The surface this binder covers, on a phosphoesterase from Planctomycetaceae, runs across an exposed strand edge, a neighbouring hydrophobic patch and the loop at the N-terminus. The binder is a largely helical protein of 65 residues. All structures and binding outcomes here are computed predictions, with no assay behind them.

The target sequence: MARQPEFAPKEQMKIAVFADTHDHVSMTQRAINFFNAAEVDLTIFAGDLVSPILTPTLRRLSSPLVACFGDNEGNRIGITGGLRTVGTIAQGPIGVRTEGDLRILITHQLELCRGFLDDARIVIWAHTHRPGISRDSSGRLFVNPGETCGWVFGRPTVALIETNPNDPSATVARIIDLEPEPSL

The starting binder: MVKFTPEEIQKLKEFFLATFRWIDPRLLRFAQLKNPSDEDYEAFRKWMKERYGIDYRELKKEIER

In silico complex, binder last:
Amino acid sequence: MARQPEFAPKEQMKIAVFADTHDHVSMTQRAINFFNAAEVDLTIFAGDLVSPILTPTLRRLSSPLVACFGDNEGNRIGITGGLRTVGTIAQGPIGVRTEGDLRILITHQLELCRGFLDDARIVIWAHTHRPGISRDSSGRLFVNPGETCGWVFGRPTVALIETNPNDPSATVARIIDLEPEPSL
Amino acid sequence: MVKFTPEEIQKLKEFFLATFRWIDPRLLRFAQLKNPSDEDYEAFRKWMKERYGIDYRELKKEIER
């Protein structure tokens, strides 16, 4: 297979989104396997990793990672250190600006984005564990990937976004159900 | 050719977040290259100058401070 230019411009992107992993190793492994198999261009994590126990799993990502903290991280230094080779994690809200100047805001709790929305066309949030995709009156896309852990509502999910910087209304998101771990 | 160490790459990510309040995924793709060639560094230098108006040699001095 011919080598793709790894540093070439990338205006259209397939973006994986997940959150609320809550130390669930096996469900997080399933999410990472799915993202790698889908060959996503970027992975976004919207908080509640909780402890560093998942950092080896996240280091298996083949894409870059941009992440924010949620409400429940107890060892932020350990998490930051454990993820430094695969990407960046910081206190949200944080932004992503793609090569096509598509602006994404990442925040664990939606109410925390007040005053940070600016020109964001995509808002990724989490916290509720309930997956959802909506648009406001300006066409801004809101994506909650739900809970990767599946512990609160029994439905482990992630999201995929396919961007279209030439027509932001054509950017689409989908909620993806993961197979849950069998009960033992 | 001027190259970044892994520590300098981490400081570069921090510089972008502090300066721009956002991260560019293309920076992260460069940061994750395992054995970047001289061509990769030249492409990175050109991209930094074109996109952000930043000479990365000057940037390297700033992140070392």
């Amino acid at each position: 297979m011919a080598r793709q230019p790894e540093f070439a411009p990338k205006e259209q992107m397939k973006i994986a989104v997940f959150a609320d992993t809550h130390d669930h190793v096996s469900m997080t492994q399933r999410a990472i396997n799915f993202f790698n198999a889908a060959e996503v261009d970027l992975t976004i994590f919207a908080g509640d990793l909780v402890s560093p126990i998942l950092t080896p799993t996240l280091r298996r990502l083949s894409s870059p990672l941009v992440a924010c903290f949620g409400d429940n991280e107890g060892n932020r230094i350990g998490i930051t250190g454990g993820l430094r080779t695969v990407g960046t994690i910081a206190q949200g809200p944080i932004g992503v600006r793609t090569e096509g100047d598509l602006r994404i805001l990442i925040t664990h709790q939606l109410e925390l984005c007040r005053g940070f929305l600016d020109d964001a066309r995509i808002v990724i949030w989490a916290h509720t564990h309930r997956p959802g995709i909506s648009r406001d009156s300006s066409g801004r896309l809101f994506v909650n990937p739900g809970e990767t852990c599946g512990w609160v509502f029994g439905r482990p999910t992630v999201a995929l976004i396919e961007t279209n910087p030439n027509d932001p209304s054509a950017t689409v998101a989908r909620i993806i159900d993961l197979e849950p771990e069998p009960s033992l | 050719m001027v190259k970044f160490t892994p520590e300098e790459i981490q400081k570069l990510k921090e510089f972008f977040l502090a300066t721009f309040r956002w991260i560019d995924p293309r920076l992260l793709r460069f940061a994750q290259l395992k054995n970047p060639s001289d061509e990769d560094y030249e492409a990175f230098r050109k991209w930094m100058k074109e996109r952000y108006g930043i000479d990365y040699r000057e940037l390297k001095k700033e992140i070392e401070r």

Each mutant is built on, and compared with, the best design so far, called the working design. Substituted residues always belong to the binder, and the partners they touch belong to the target.

The first substitution is Ile23→Leu, in the binder's short strand, where isoleucine rests on Val66 and pairs its backbone with Gly95 and Arg97. Predicted affinity falls. Leucine keeps those contacts and adds Thr88, but binder Arg21 loses its backbone hydrogen bond to Gly95. The β-branched isoleucine may support the strand pairing better, and it stays.

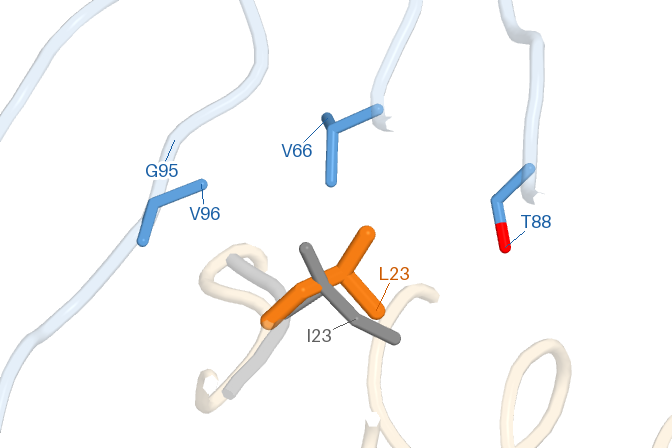
Ile23→Leu beside Val66, Thr88 and Gly95, with the old side chain gray, the new one orange and target residues blue. Dashes in these pictures mark polar contacts in a single prediction; the text counts only contacts that most of the models share.

Arg26→Asp and Arg29→Lys come together. Arg26 lies along Phe7, Ala8 and Pro9 and forms a salt bridge with Glu99, while Arg29 hydrogen-bonds to the Ala8 backbone. The mutant ranks lower and is dropped. It cannot be placed reliably on the target, so repulsion between Asp26 and target Glu99 is only a possibility.

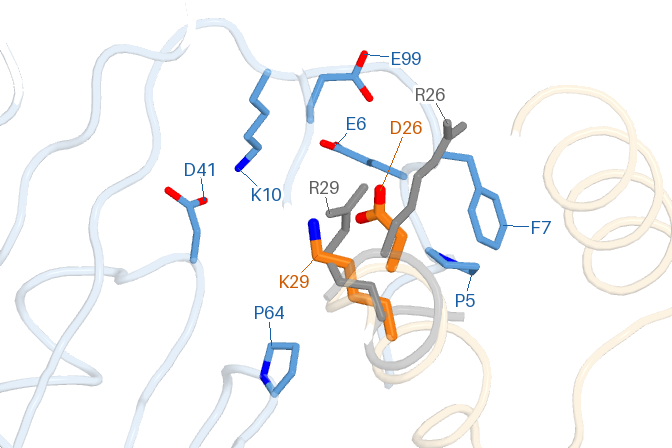
Arg26→Asp and Arg29→Lys near target Glu6, Phe7 and Glu99.

Leu28→Lys replaces a side chain resting on Pro64, and its companion Arg51→Lys replaces one that touches the like-charged Arg97 and bonds to the Thr98 backbone. Predicted affinity falls sharply, so neither is kept. No trustworthy pose emerges. A charge at the hydrophobic proline contact may be costly, but the two effects cannot be separated.

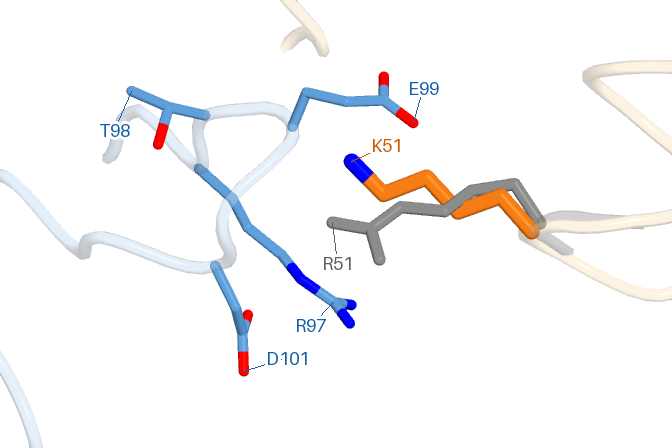
Arg51→Lys laid onto the earlier pose, near target Arg97, Thr98 and Asp101.

Gln32→Arg alters a helical residue touching Pro64 and Val86. This mutant ranks higher and becomes the working design. Arginine keeps both contacts, adds Ser63 and hydrogen-bonds to the backbones of Leu61 and Val86. Its length and several donors probably let it bridge carbonyls that glutamine cannot span.

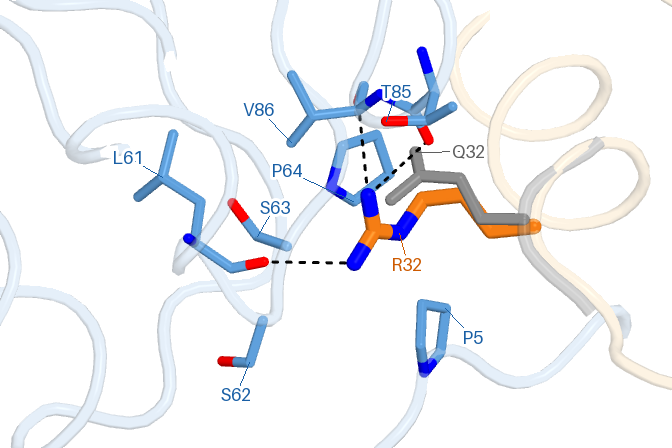
Gln32→Arg among target Leu61, Ser63, Pro64 and Val86.

In the strand, Trp22→Glu replaces a ring lying against Gly95 and Arg97. Predicted affinity rises, and the substitution is carried forward. Glutamate retains both contacts and forms salt bridges with Arg97 and Arg103. Matching this positive patch apparently outweighs some contacts lost along the target's N-terminal loop.

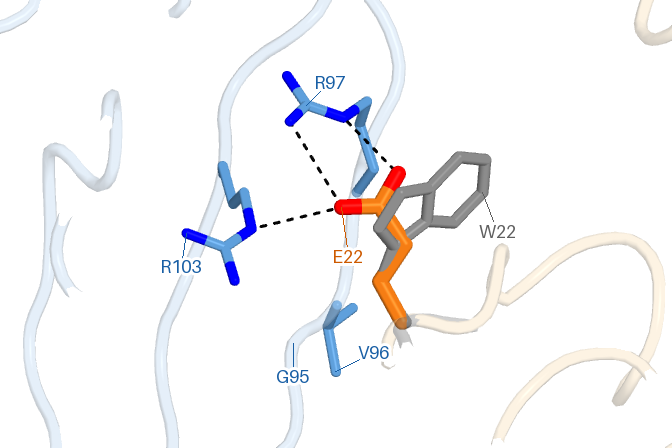
Trp22→Glu with target Gly95, Arg97 and Arg103.

Next are Asp24→Pro, at a residue that only grazes Arg97, and Ala43→Glu, at one touching Gln4 and Phe7. The pair is predicted to stabilize the complex, and both join the working design. Glu43 makes a salt bridge with Arg3, while Pro24 remains marginal to the interface. The new charge pair may help, as may a stiffer backbone, but neither is tested alone.

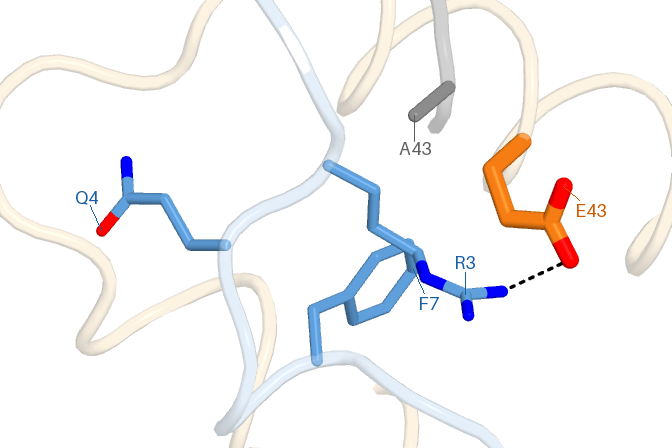
Ala43→Glu with target Arg3, Gln4 and Phe7.

Arg26→Pro replaces the arginine that bonds to the Phe7 backbone, touches Pro9 and pairs with Glu99. The mutant ranks far lower and is discarded. Proline touches only Phe7, and the binder shifts. Losing both the charge and the hydrogen-bond donors is the likely cause.

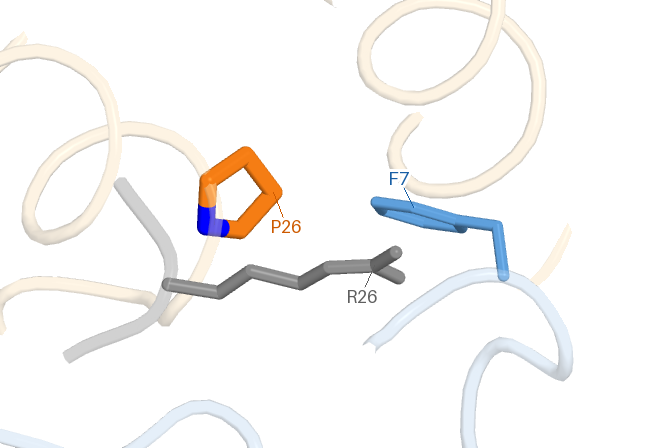
Arg26→Pro by target Phe7, with the old binder laid onto the new pose.

In the first helix, Leu17→Ala shortens a side chain that leans on Ile94. Predicted affinity drops steeply, so leucine stays. Alanine scarcely reaches Ala90 and Ile94, and binder Ile23 loses its backbone bond to Arg97. In this sequence context, leucine may help seat the adjacent strand.

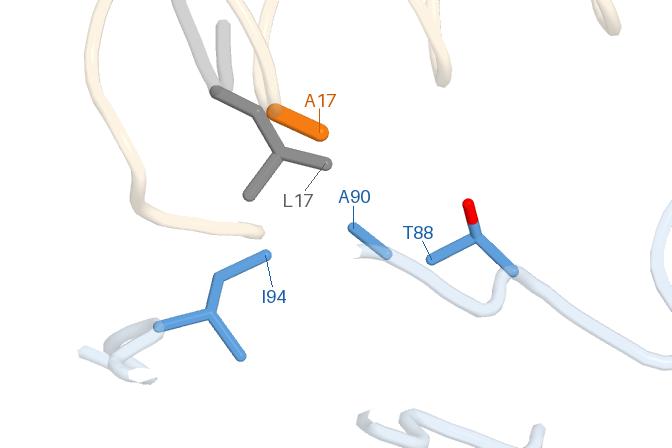
Leu17→Ala opposite target Thr88, Ala90 and Ile94.

Gln10→Asn, at a contact with Arg84, is now combined with Leu17→Ala and Arg26→Pro, whose original partners include Ile94 and Glu99 respectively. The mutant ranks lower and is set aside, though it loses less than either repeated substitution does alone. In a shifted pose, Asn10 hydrogen-bonds to Arg84 and Thr88, Ala17 reaches Ile94, and Pro26 has no lasting partner. The repositioned first helix may partly compensate.

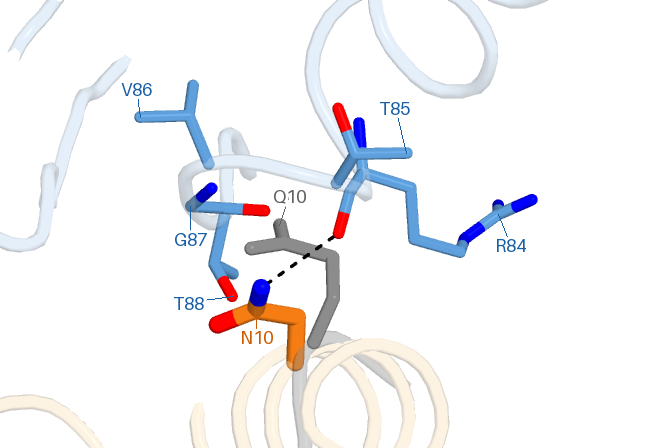
Gln10→Asn near target Arg84, Gly87 and Thr88, with the old binder laid onto the new pose.

Another mutant joins Lys13→Ile, Leu17→Ala and Tyr56→Glu. Lys13 bonds to the backbones of Arg84 and Gly87, Leu17 meets Ile94, and Tyr56 has no consistent contact. Predicted affinity is about unchanged, and the working design stands. Ile13 settles against Thr88, Ala17 makes only glancing contact, and Glu56 stays free. The new packing, or a salt bridge gained between binder Glu14 and target Arg84, might offset the missing leucine.

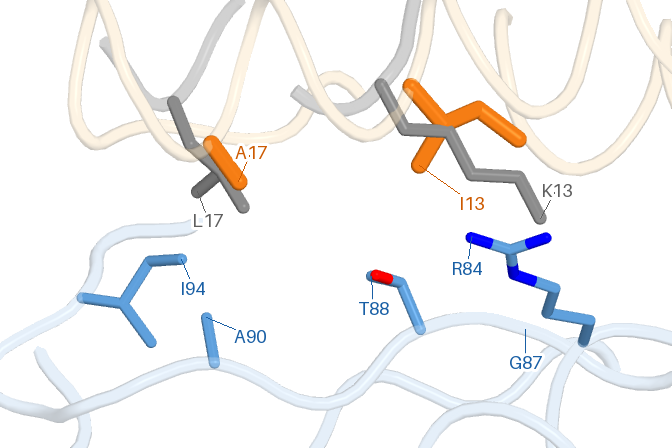
Lys13→Ile and Leu17→Ala with target Arg84, Thr88 and Ile94.

Gln10→Asn and Lys13→Ile, both at contacts with Arg84, then accompany Ala18→Glu, at a position with no regular partner. The ranking holds level, and none is adopted. Asn10 still touches Arg84, Ile13 again finds Thr88, and Glu18 stays unengaged. The lysine's hydrogen bonds therefore seem replaceable.

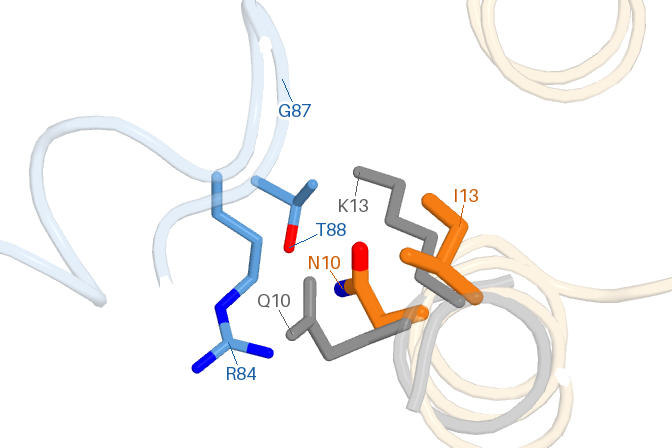
Gln10→Asn and Lys13→Ile with target Arg84, Gly87 and Thr88.

Leu28→Arg, Leu33→Ala and Phe44→Tyr are made together. Leu28 covers Pro64, Leu33 touches Gln4, Glu6 and Phe7, and Phe44 also meets Phe7. The set is predicted to destabilize the complex severely and is rejected. Without a dependable pose, contacts cannot explain this, although each substitution makes a packing residue smaller or more polar.

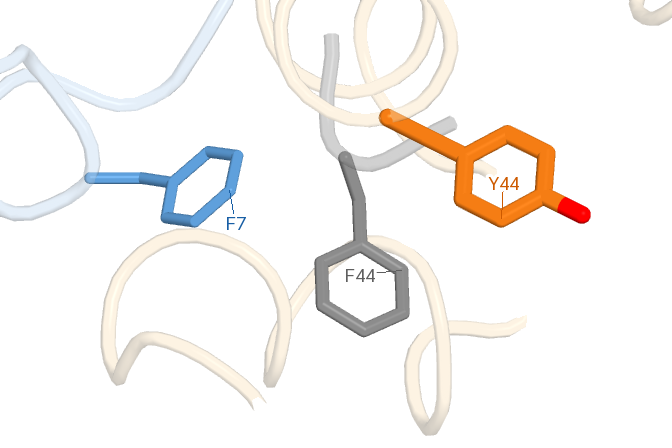
Phe44→Tyr laid onto the earlier pose, beside target Phe7.

Glu22→Ala removes the carboxylate paired with Arg97 and Arg103. Predicted affinity falls a long way, and glutamate is retained. Alanine touches only Gly95, and the pose moves. Together with the tryptophan comparison, this suggests that the position benefits from both reach and negative charge.

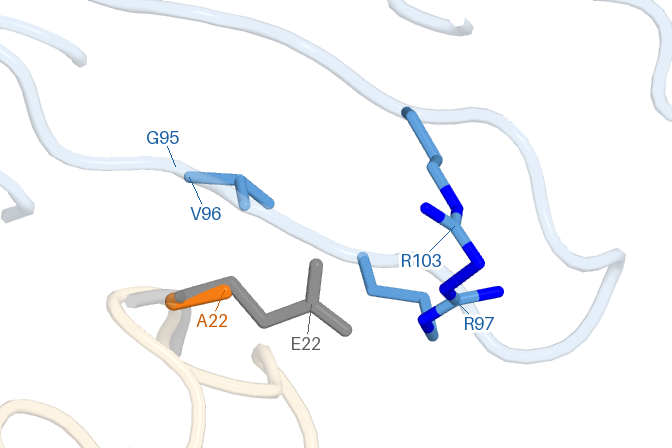
Glu22→Ala with target Gly95, Arg97 and Arg103.

Gln10→Asn returns with Pro25→Val and Leu28→Ala. Gln10 touches Arg84, Pro25 nestles among Met13, Leu42, Val96 and Thr98, and Leu28 lies on Pro64. The mutant ranks higher and becomes the working design. Asn10 and Ala28 keep their predecessors' partners, while Val25 touches Met13 and Thr98 and gains a backbone hydrogen bond to Arg97. Valine has the amide hydrogen that proline lacks, so extended strand pairing is a plausible reason, though no mutant isolates it.

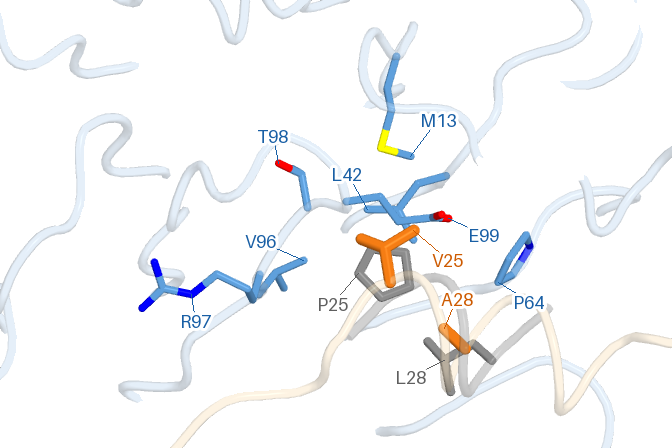
Pro25→Val and Leu28→Ala with target Met13, Pro64, Arg97 and Thr98.

Asp40→Met changes a residue that touches Arg3 and Phe7 and hydrogen-bonds to Gln4. Predicted affinity hardly moves, and aspartate remains. Methionine merely brushes Phe7, and binder Lys34 and Asn35 also lose their bonds to Gln4. The contacts do not explain why these losses cost so little.

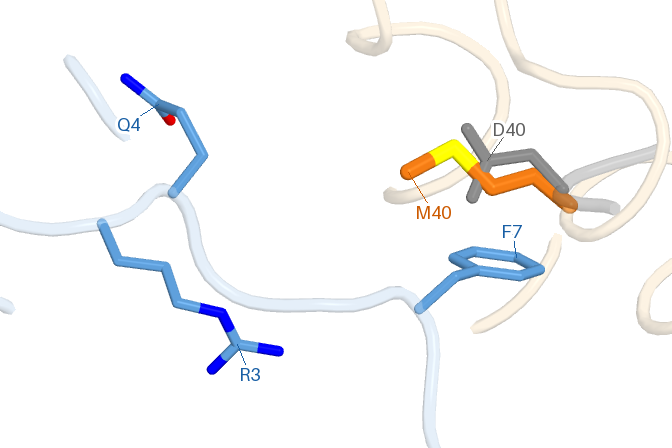
Asp40→Met with target Arg3, Gln4 and Phe7.

The best design overall carries Gln10→Asn, Trp22→Glu, Asp24→Pro, Pro25→Val, Leu28→Ala, Gln32→Arg and Ala43→Glu. It ranks far above the start, and its interface is predicted with confidence.

Its sequence: MVKFTPEEINKLKEFFLATFREIPVRLARFARLKNPSDEDYEEFRKWMKERYGIDYRELKKEIER

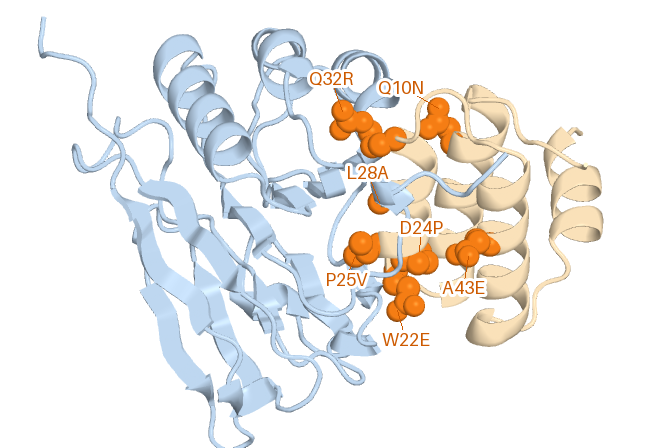
The final complex, with the target pale blue, the binder pale orange and side chains that differ from the start as orange spheres.

Against this target, the predictions favor a binder strand paired with Gly95 and Arg97, bearing isoleucine rather than leucine at position 23 and glutamate at 22 to meet Arg97 and Arg103. They favor arginine at 26, facing Glu99 and the Phe7 backbone, and at 32, reaching the backbone around Leu61. Leucine at 17 is preferred against Ile94, although other substitutions can make up for its loss. Valine at 25, which offers a backbone donor, and glutamate at 43, opposite Arg3, are supported only in combinations. The best design also keeps binder Phe30, Leu33 and Phe44 around target Phe7, whereas binder positions 10, 13 and 40 appear more tolerant.

The predictions disfavor alanine at 22, proline at 26 and alanine at 17 on its own. More tentatively, since the evidence comes from combined substitutions, they argue against an acid at 26, a positive charge at 28 and thinning the hydrophobic cover over target Phe7.